# Designing a minibinder against RsfS

The target is ribosomal silencing factor RsfS from Bacillota.

Target sequence: MEDKVQLIVKACEDKIGKDIKIIELEKGRAIADYFIIVTGNTPNQTQAIADEVEKVAMENEIEVFSKEGYRDGNWILVDLGDIILHVFTPEFREYYDLERLWSK

Starting binder sequence: MEEVREALKEGKPSAVVEIEDEEEKMKDIVKEIISEILKVFKDFKVVEIREKIFKNHAFARLIDEKGNEIAFFVKKKGKNLYVYYAILDANNQ

A model of the two together, with the target as the first chain:
């Protein structure tokens, strides 16, 4: 699991993702084990980050269950099963504030 | 969505709900979850809702007049809803 998290983090970094936050969810959630939150400065950059993550996931036999919000690019959600990646533009990340809600 | 109320009353951070119609729209699911939350937190007078609705996931952040917050994230997988909550007091951020 932590190796998978690090692969996804590296993919985000390779596309210049900013302020990467890893949130370990409470045990027994069934949604996922982790949220990964990253910022792309523009909708094009969030799309590029999501594309790289999807590519790296496929190369490492990690199933991509869905990629949602891609067209708008302000909040892209990539569901990798045990990991859900959240790719935000800066304004949307502040507006929804997931990390404050679920960081311990 | 009795499971939502039960989890909240017990202080559990999550609930699993089986819905009857797999084709139920996510926006309607979000409205139902909000309704159940407000049945439990009767003094929570909502002044703002910040929501995002995808096809298979959704998020909502409810803010009351005192600055208290209740939020949830939901994943829909077939007939199952997996709901994950956060509850914050205005001063307990």
């Amino acid at each position: 699991m932590e190796d998978k998290v690090q692969l996804i983090v590296k993919a985000c970094e390779d596309k210049i993702g900013k302020d990467i936050k890893i949130i370990e969810l409470e045990k027994g959630r069934a949604i996922a084990d982790y949220f990964i939150i990253v910022t792309g400065n523009t909708p094009n950059q969030t799309q590029a980050i999501a594309d790289e993550v999807e590519k790296v996931a496929m190369e490492n036999e990690i199933e991509v269950f869905s990629k949602e919000g891609y067209r708008d690019g302000n909040w892209i959600l990539v569901d990798l099963g045990d990991i859900i990646l959240h790719v935000f533009t800066p304004e949307f990340r502040e507006y929804y504030d997931l990390e404050r809600l679920w960081s311990k | 969505m009795e499971e939502v109320r039960e989890a909240l009353k017990e202080g559990k951070p999550s609930a699993v709900v089986e819905i009857e119609d797999e084709e139920e729209k996510m926006k309607d699911i979000v409205k139902e979850i909000i309704s159940e939350i407000l049945k439990v937190f009767k003094d929570f007078k909502v002044v703002e809702i910040r929501e995002k609705i995808f096809k298979n996931h959704a998020f909502a952040r409810l803010i009351d007049e005192k600055g208290n917050e209740i939020a949830f994230f939901v994943k829909k997988k077939g007939k199952n809803l997996y709901v994950y909550y956060a509850i914050l007091d205005a001063n307990n951020q």

All structures and binding outcomes described here are computed predictions rather than measurements.

## Step 1

What happens when the starting binder takes R50P/F54N/R61K, spanning strands 2 and 3 and the loop between them?

Result: The combination is predicted to be deleterious, so the starting design remains the current lead. Binder F54 lies against target E68, G69, W75 and L77, whereas asparagine reaches only E68. Both replaced arginines also lose hydrogen bonds to the target's Y95 backbone, so the cause may be shared.

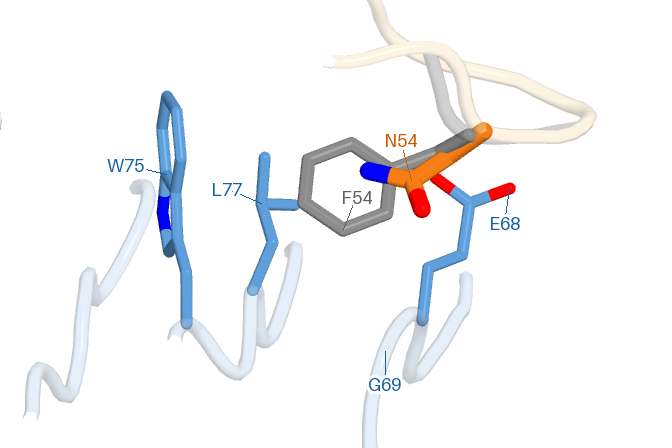
F54N beside target E68, G69, W75 and L77, with the old side chain gray, the new one orange and target residues blue. The close-ups each come from a single predicted structure, whose polar contacts are dashed; the text goes by what most predictions agree on, which may be fewer bonds.

## Step 2

How does the binder fare with K52F/A86S, on strands 2 and 5?

Result: The predicted effect is neutral, and neither edit is kept. Phenylalanine preserves the lysine's packing against target W75 and Y96 and adds F92. The serine hydroxyl bonds to the backbone of target L101, but contacts with target R29 and A30 rearrange or disappear.

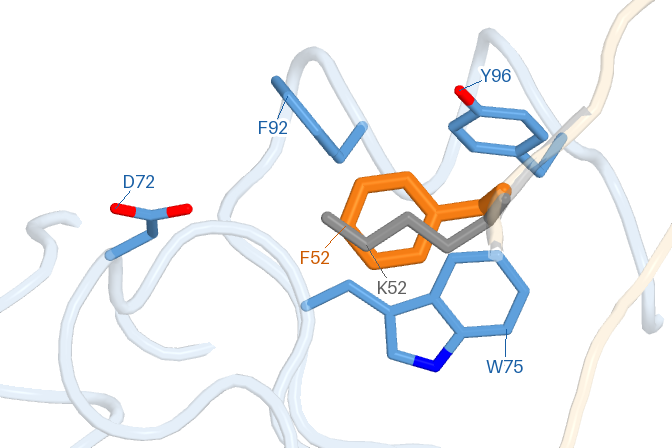
K52F with target W75, F92 and Y96.

## Step 3

What follows from N56S/F73Y/Y84K, in the loop and strands 4 and 5?

Result: This set is predicted to be neutral, leaving the current lead in place. Binder Y73 stays against target I31, F35 and W102. Binder K84 trades some aromatic packing for a salt bridge with target E26, while S56 loses a backbone hydrogen bond to target E68. Gains and losses may cancel.

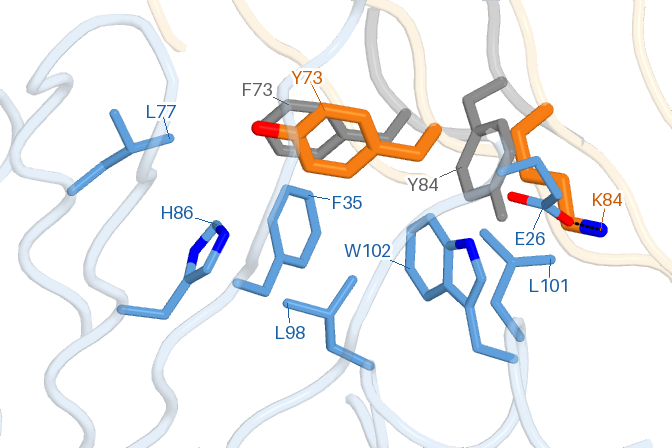
F73Y/Y84K among target E26, F35, H86, L101 and W102.

## Step 4

Does changing the charges on strands 3 and 4 with R61E/E69Q matter?

Result: The prediction is neutral, and the pair is set aside. Binder E61 replaces a like-charge encounter with target R100 by a salt bridge, but gives up the hydrogen bond to target Y95. Meanwhile, binder position 69 exchanges its own bridge to R100 for a hydrogen bond, so the charge pairing essentially moves.

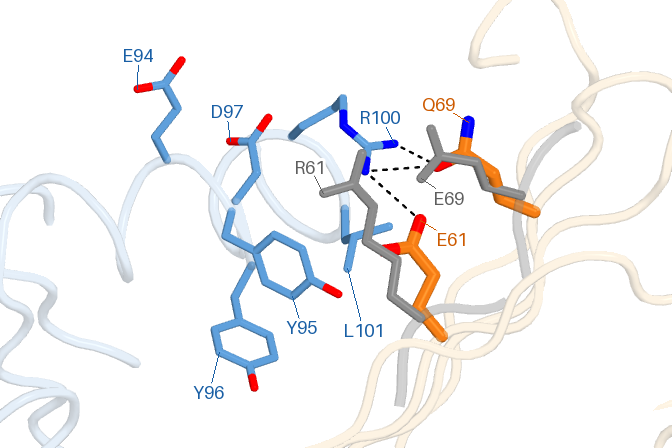
R61E/E69Q near target Y95, D97 and R100.

## Step 5

What does F54A/L88I do in the loop and strand 5?

Result: It is predicted to be deleterious and is dropped. Like asparagine earlier, alanine cannot reach target G69, W75 or L77, suggesting that this surface favors a large hydrophobic partner. Binder I88 also draws away from target L101.

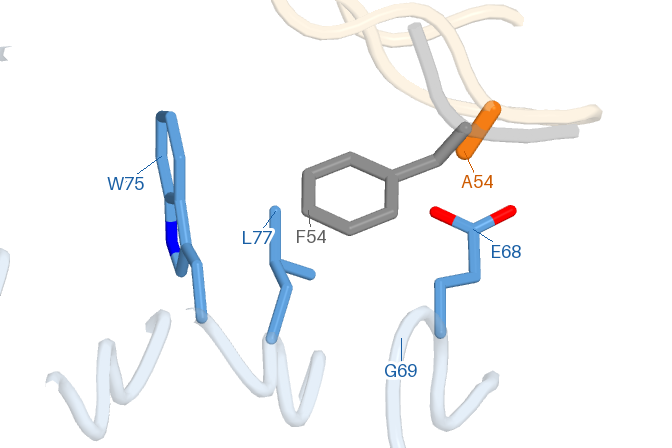
F54A with target E68, G69, W75 and L77.

## Step 6

How does K55E/F73L/A86S, in the loop and strands 4 and 5, compare?

Result: These edits are predicted to be beneficial, and all enter the current lead. Binder L73 keeps only target I31 and F35 from the ring's broader footprint. Binder S86 adds a hydrogen bond to the target's L101 backbone, and E55 retains the backbone bond to target E68. A86S also appeared in a neutral step, and the contacts do not single out a cause.

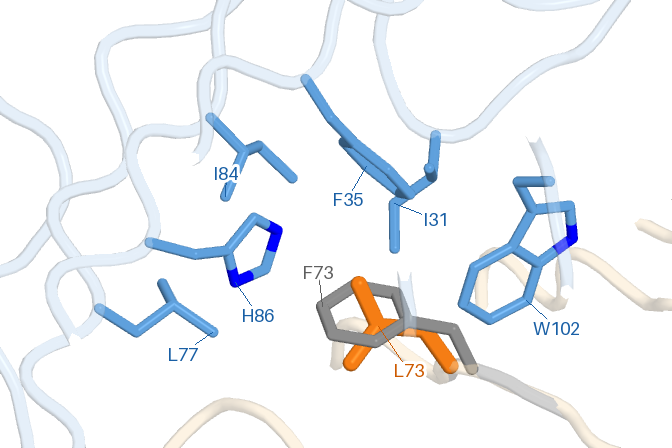
F73L among target I31, F35, L77, I84, H86 and W102.

## Step 7

What comes of adding E51P/Y85F on strands 2 and 5?

Result: A beneficial effect is predicted, making this the current lead. Both positions bond through their backbones, 51 to target Y96 and 85 to target W102, before and after editing. These unchanged contacts do not explain the gain, though proline might help by restricting the strand's flexibility.

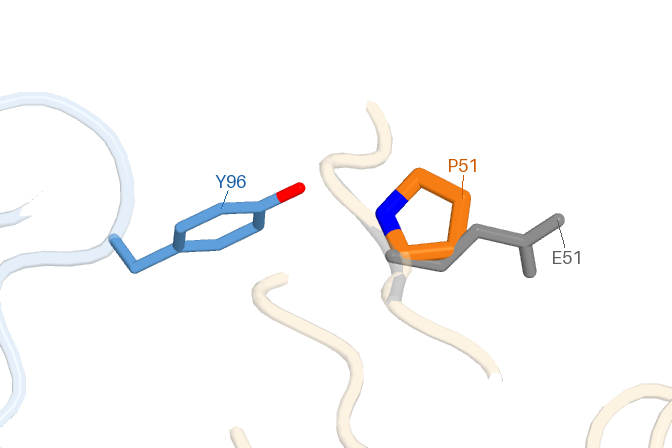
E51P beside target Y96.

## Step 8

Where does E48K/R61H/Y84W, across strands 2, 3 and 5, leave the design?

Result: The edits are predicted to be neutral and are not retained. Histidine loses the arginine's polar links to target Y95 and D97 but still touches L101. Tryptophan finds different hydrophobic partners in target A30, A32 and I84, perhaps compensating for those the tyrosine had. Binder K48 makes no lasting contact.

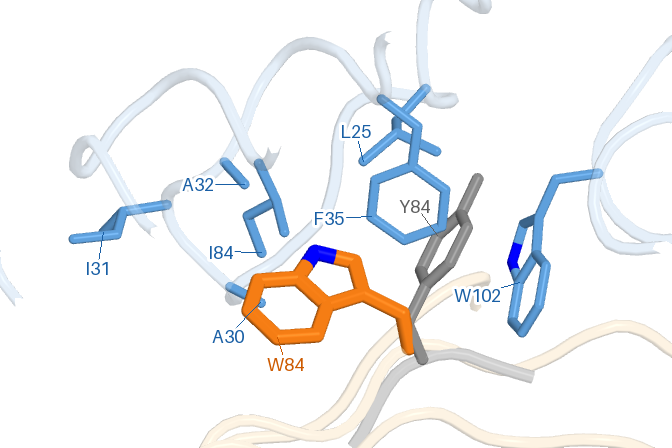
Y84W with target L25, A30, I31, A32, I84 and W102.

## Step 9

What is the effect of E55K/K75L, in the loop and strand 4?

Result: The pair is predicted to be deleterious, so the current lead stands. Leucine cannot reproduce the lysine's salt bridge to target D79, and binder H57 loses its hydrogen bond there too. Leaving that carboxylate without these partners may be costly, although binder position 55 also loses its backbone bond to target E68.

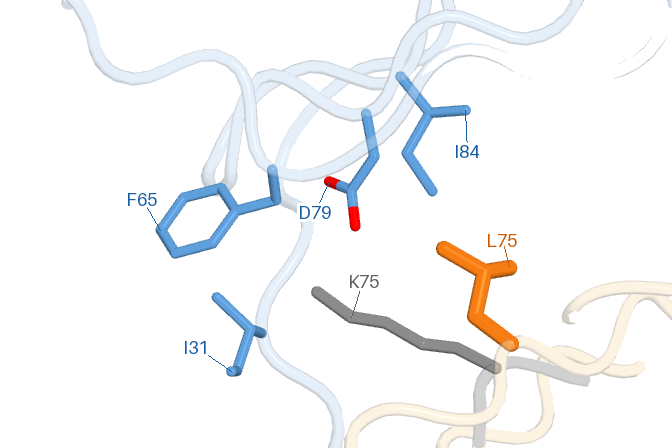
K75L near target I31, F65, D79 and I84.

## Step 10

How does the design respond to E48K/K52G/F72A on strands 2 and 4?

Result: The prediction is strongly deleterious, and nothing carries forward. Glycine removes the long side chain lying against target W75 and Y96, and generally destabilizes strands. Binder positions 48 and 72 have little contact with the target, though F72A could disturb the binder's own fold.

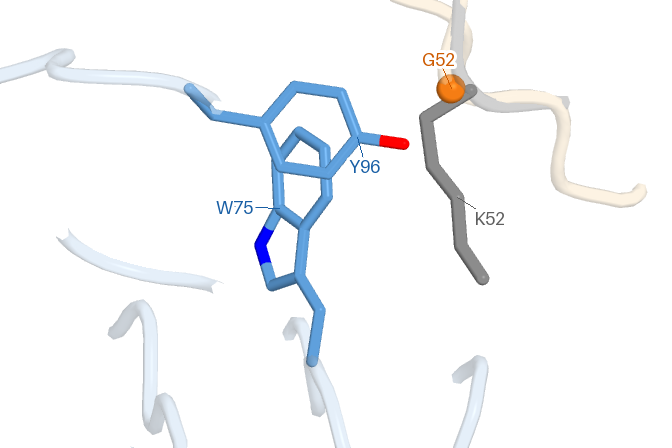
K52G beside target W75 and Y96.

## Step 11

What about H57S/F59Y/S86I, on strands 3 and 5?

Result: This set is predicted to be strongly deleterious and is discarded. Serine loses the histidine's hydrogen bonds to target E68 and D79. Binder F59 nestles among target W75, Y96, L98, L101 and W102, but tyrosine keeps only Y96, perhaps because its hydroxyl is hard to bury. Isoleucine forfeits the hydrogen bond to target L101, and the whole binder shifts position.

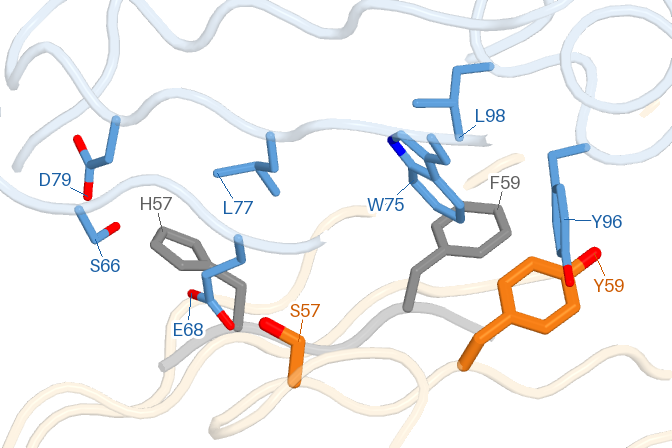
H57S/F59Y with target E68, W75, D79, Y96 and L98.

## Step 12

What changes with K77V/Y82F on strands 4 and 5?

Result: A neutral outcome is predicted, and the current lead is unchanged. Valine loses contact with target F65, and phenylalanine only grazes target I31. Both original contacts therefore appear dispensable.

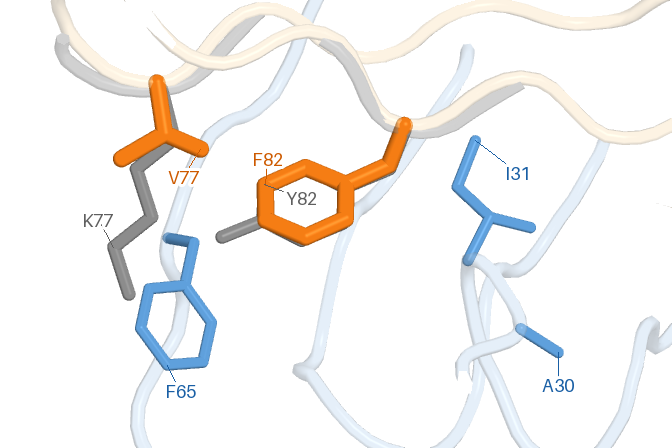
K77V/Y82F near target A30, I31 and F65.

## Step 13

How does P51L/A71E/Y82F play out across strands 2, 4 and 5?

Result: It is predicted to be strongly deleterious and is not adopted. Binder E71 gains a salt bridge to target R100, but puts a charge against hydrophobic L101. Binder L51 keeps the backbone bond to target Y96 while giving up proline's rigidity. Either could matter more than Y82F, which was tolerated in step 12.

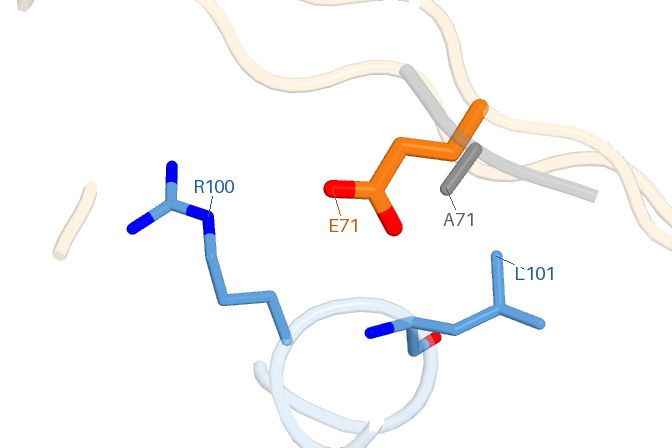
A71E beside target R100 and L101.

## Step 14

What happens with F59I/K77Y/Y82R on strands 3, 4 and 5?

Result: A strongly deleterious effect is predicted, so the current lead stays. Isoleucine loses the phenylalanine's contacts with target Y96 and L101, suggesting that it fills this hydrophobic patch less well. Binder Y77 still touches target F65, and binder R82 forms salt bridges with target E26 and D33 without rescuing the design.

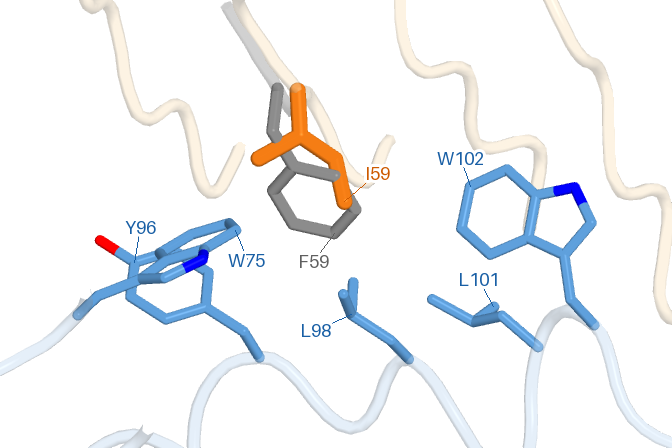
F59I among target W75, Y96, L98, L101 and W102.

## Step 15

What does K52G/R61K/L73F bring to strands 2, 3 and 4?

Result: The combination is predicted to be strongly deleterious and is left behind. Binder F73 regains target L77, H86 and W102, but G52 abandons target W75 and Y96, and neighboring P51 loses its backbone bond. Binder K61 also drops the links to target Y95 and D97. The parallel with step 10 points toward glycine without isolating it.

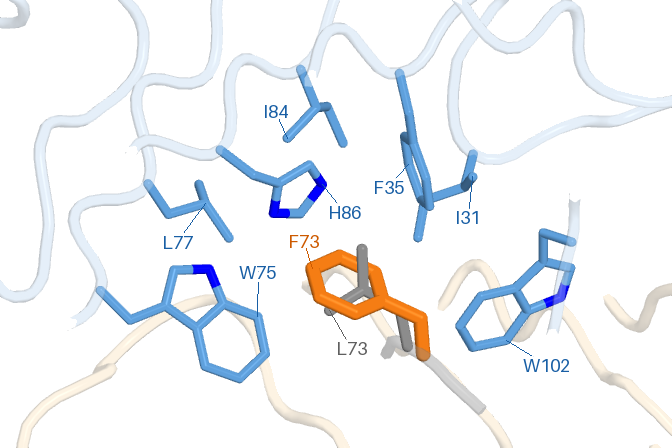
L73F with target I31, F35, L77, H86 and W102.

## Step 16

How does F54T/E69L/L73I fare in the loop and strand 4?

Result: These edits are predicted to be strongly deleterious, and none is kept. Threonine hydrogen-bonds to target E68 but no longer covers W75 and L77, while leucine removes the salt bridge to target R100. Binder I73 preserves packing against target I31 and F35, making it a less likely cause.

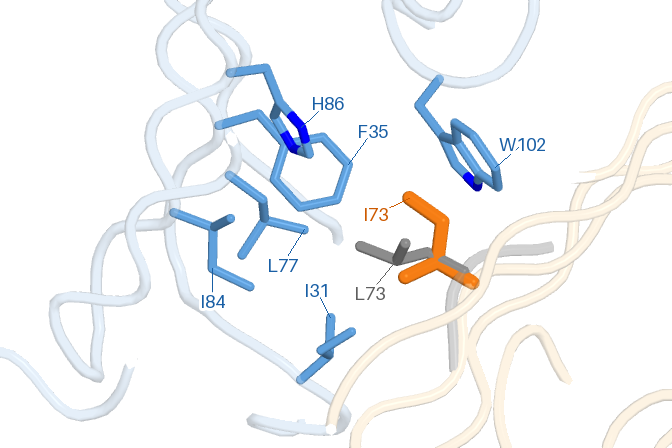
L73I near target I31, F35 and W102.

## Step 17

What follows from R61L/F85L on strands 3 and 5?

Result: The pair is predicted to be neutral, and the current lead remains. Binder L61 touches target L101 without the arginine's polar bonds, again suggesting that those are optional. Binder L85 keeps the backbone bond to target W102, which needs no aromatic ring.

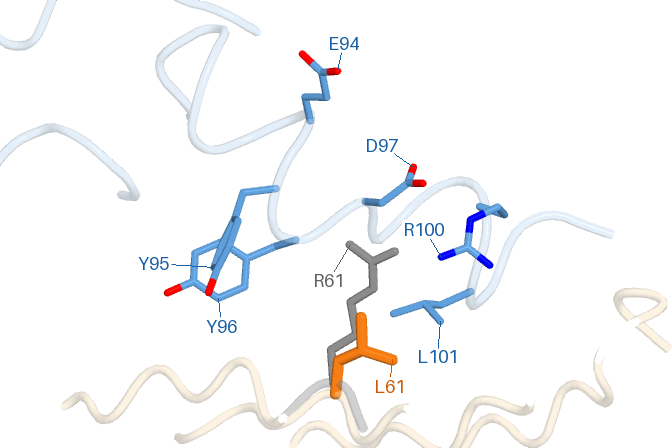
R61L with target Y95, D97, R100 and L101.

## The final design

The best design comes from step 7 and carries E51P/K55E/F73L/Y85F/A86S. Together these edits are predicted to be strongly beneficial relative to the start, with a confidently modelled interface.

Final binder sequence: MEEVREALKEGKPSAVVEIEDEEEKMKDIVKEIISEILKVFKDFKVVEIRPKIFENHAFARLIDEKGNEIAFLVKKKGKNLYVYFSILDANNQ

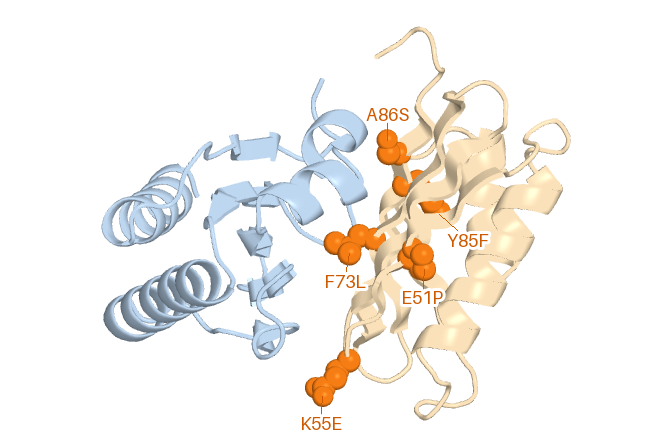
The final complex, with the target pale blue, the binder pale orange and side chains that differ from the start as orange spheres.

## What this target wants

The predictions favor a binder sheet that covers the target's hydrophobic surface around W75, L77, Y96, L101 and W102. Because edits always came in groups, individual preferences are inferences. The clearest are phenylalanine at binder positions 54 and 59, and a side chain large enough to pack at 52, either lysine or phenylalanine.

Around that center, the favored binder offers H57 and K75 to target D79, H57 also to target E68, and a polar partner at 69 to target R100. It keeps A71 small and combines E55, L73 and hydrogen-bonding S86 with P51 and F85. Binder positions 61 and 84 appear more forgiving.

The predictions argue against shrinking binder F54, replacing F59 with tyrosine or isoleucine, placing glycine at 52, or making 75 nonpolar, and possibly against a charge at 71. In these models, a new salt bridge does not reliably make up for disturbed hydrophobic packing.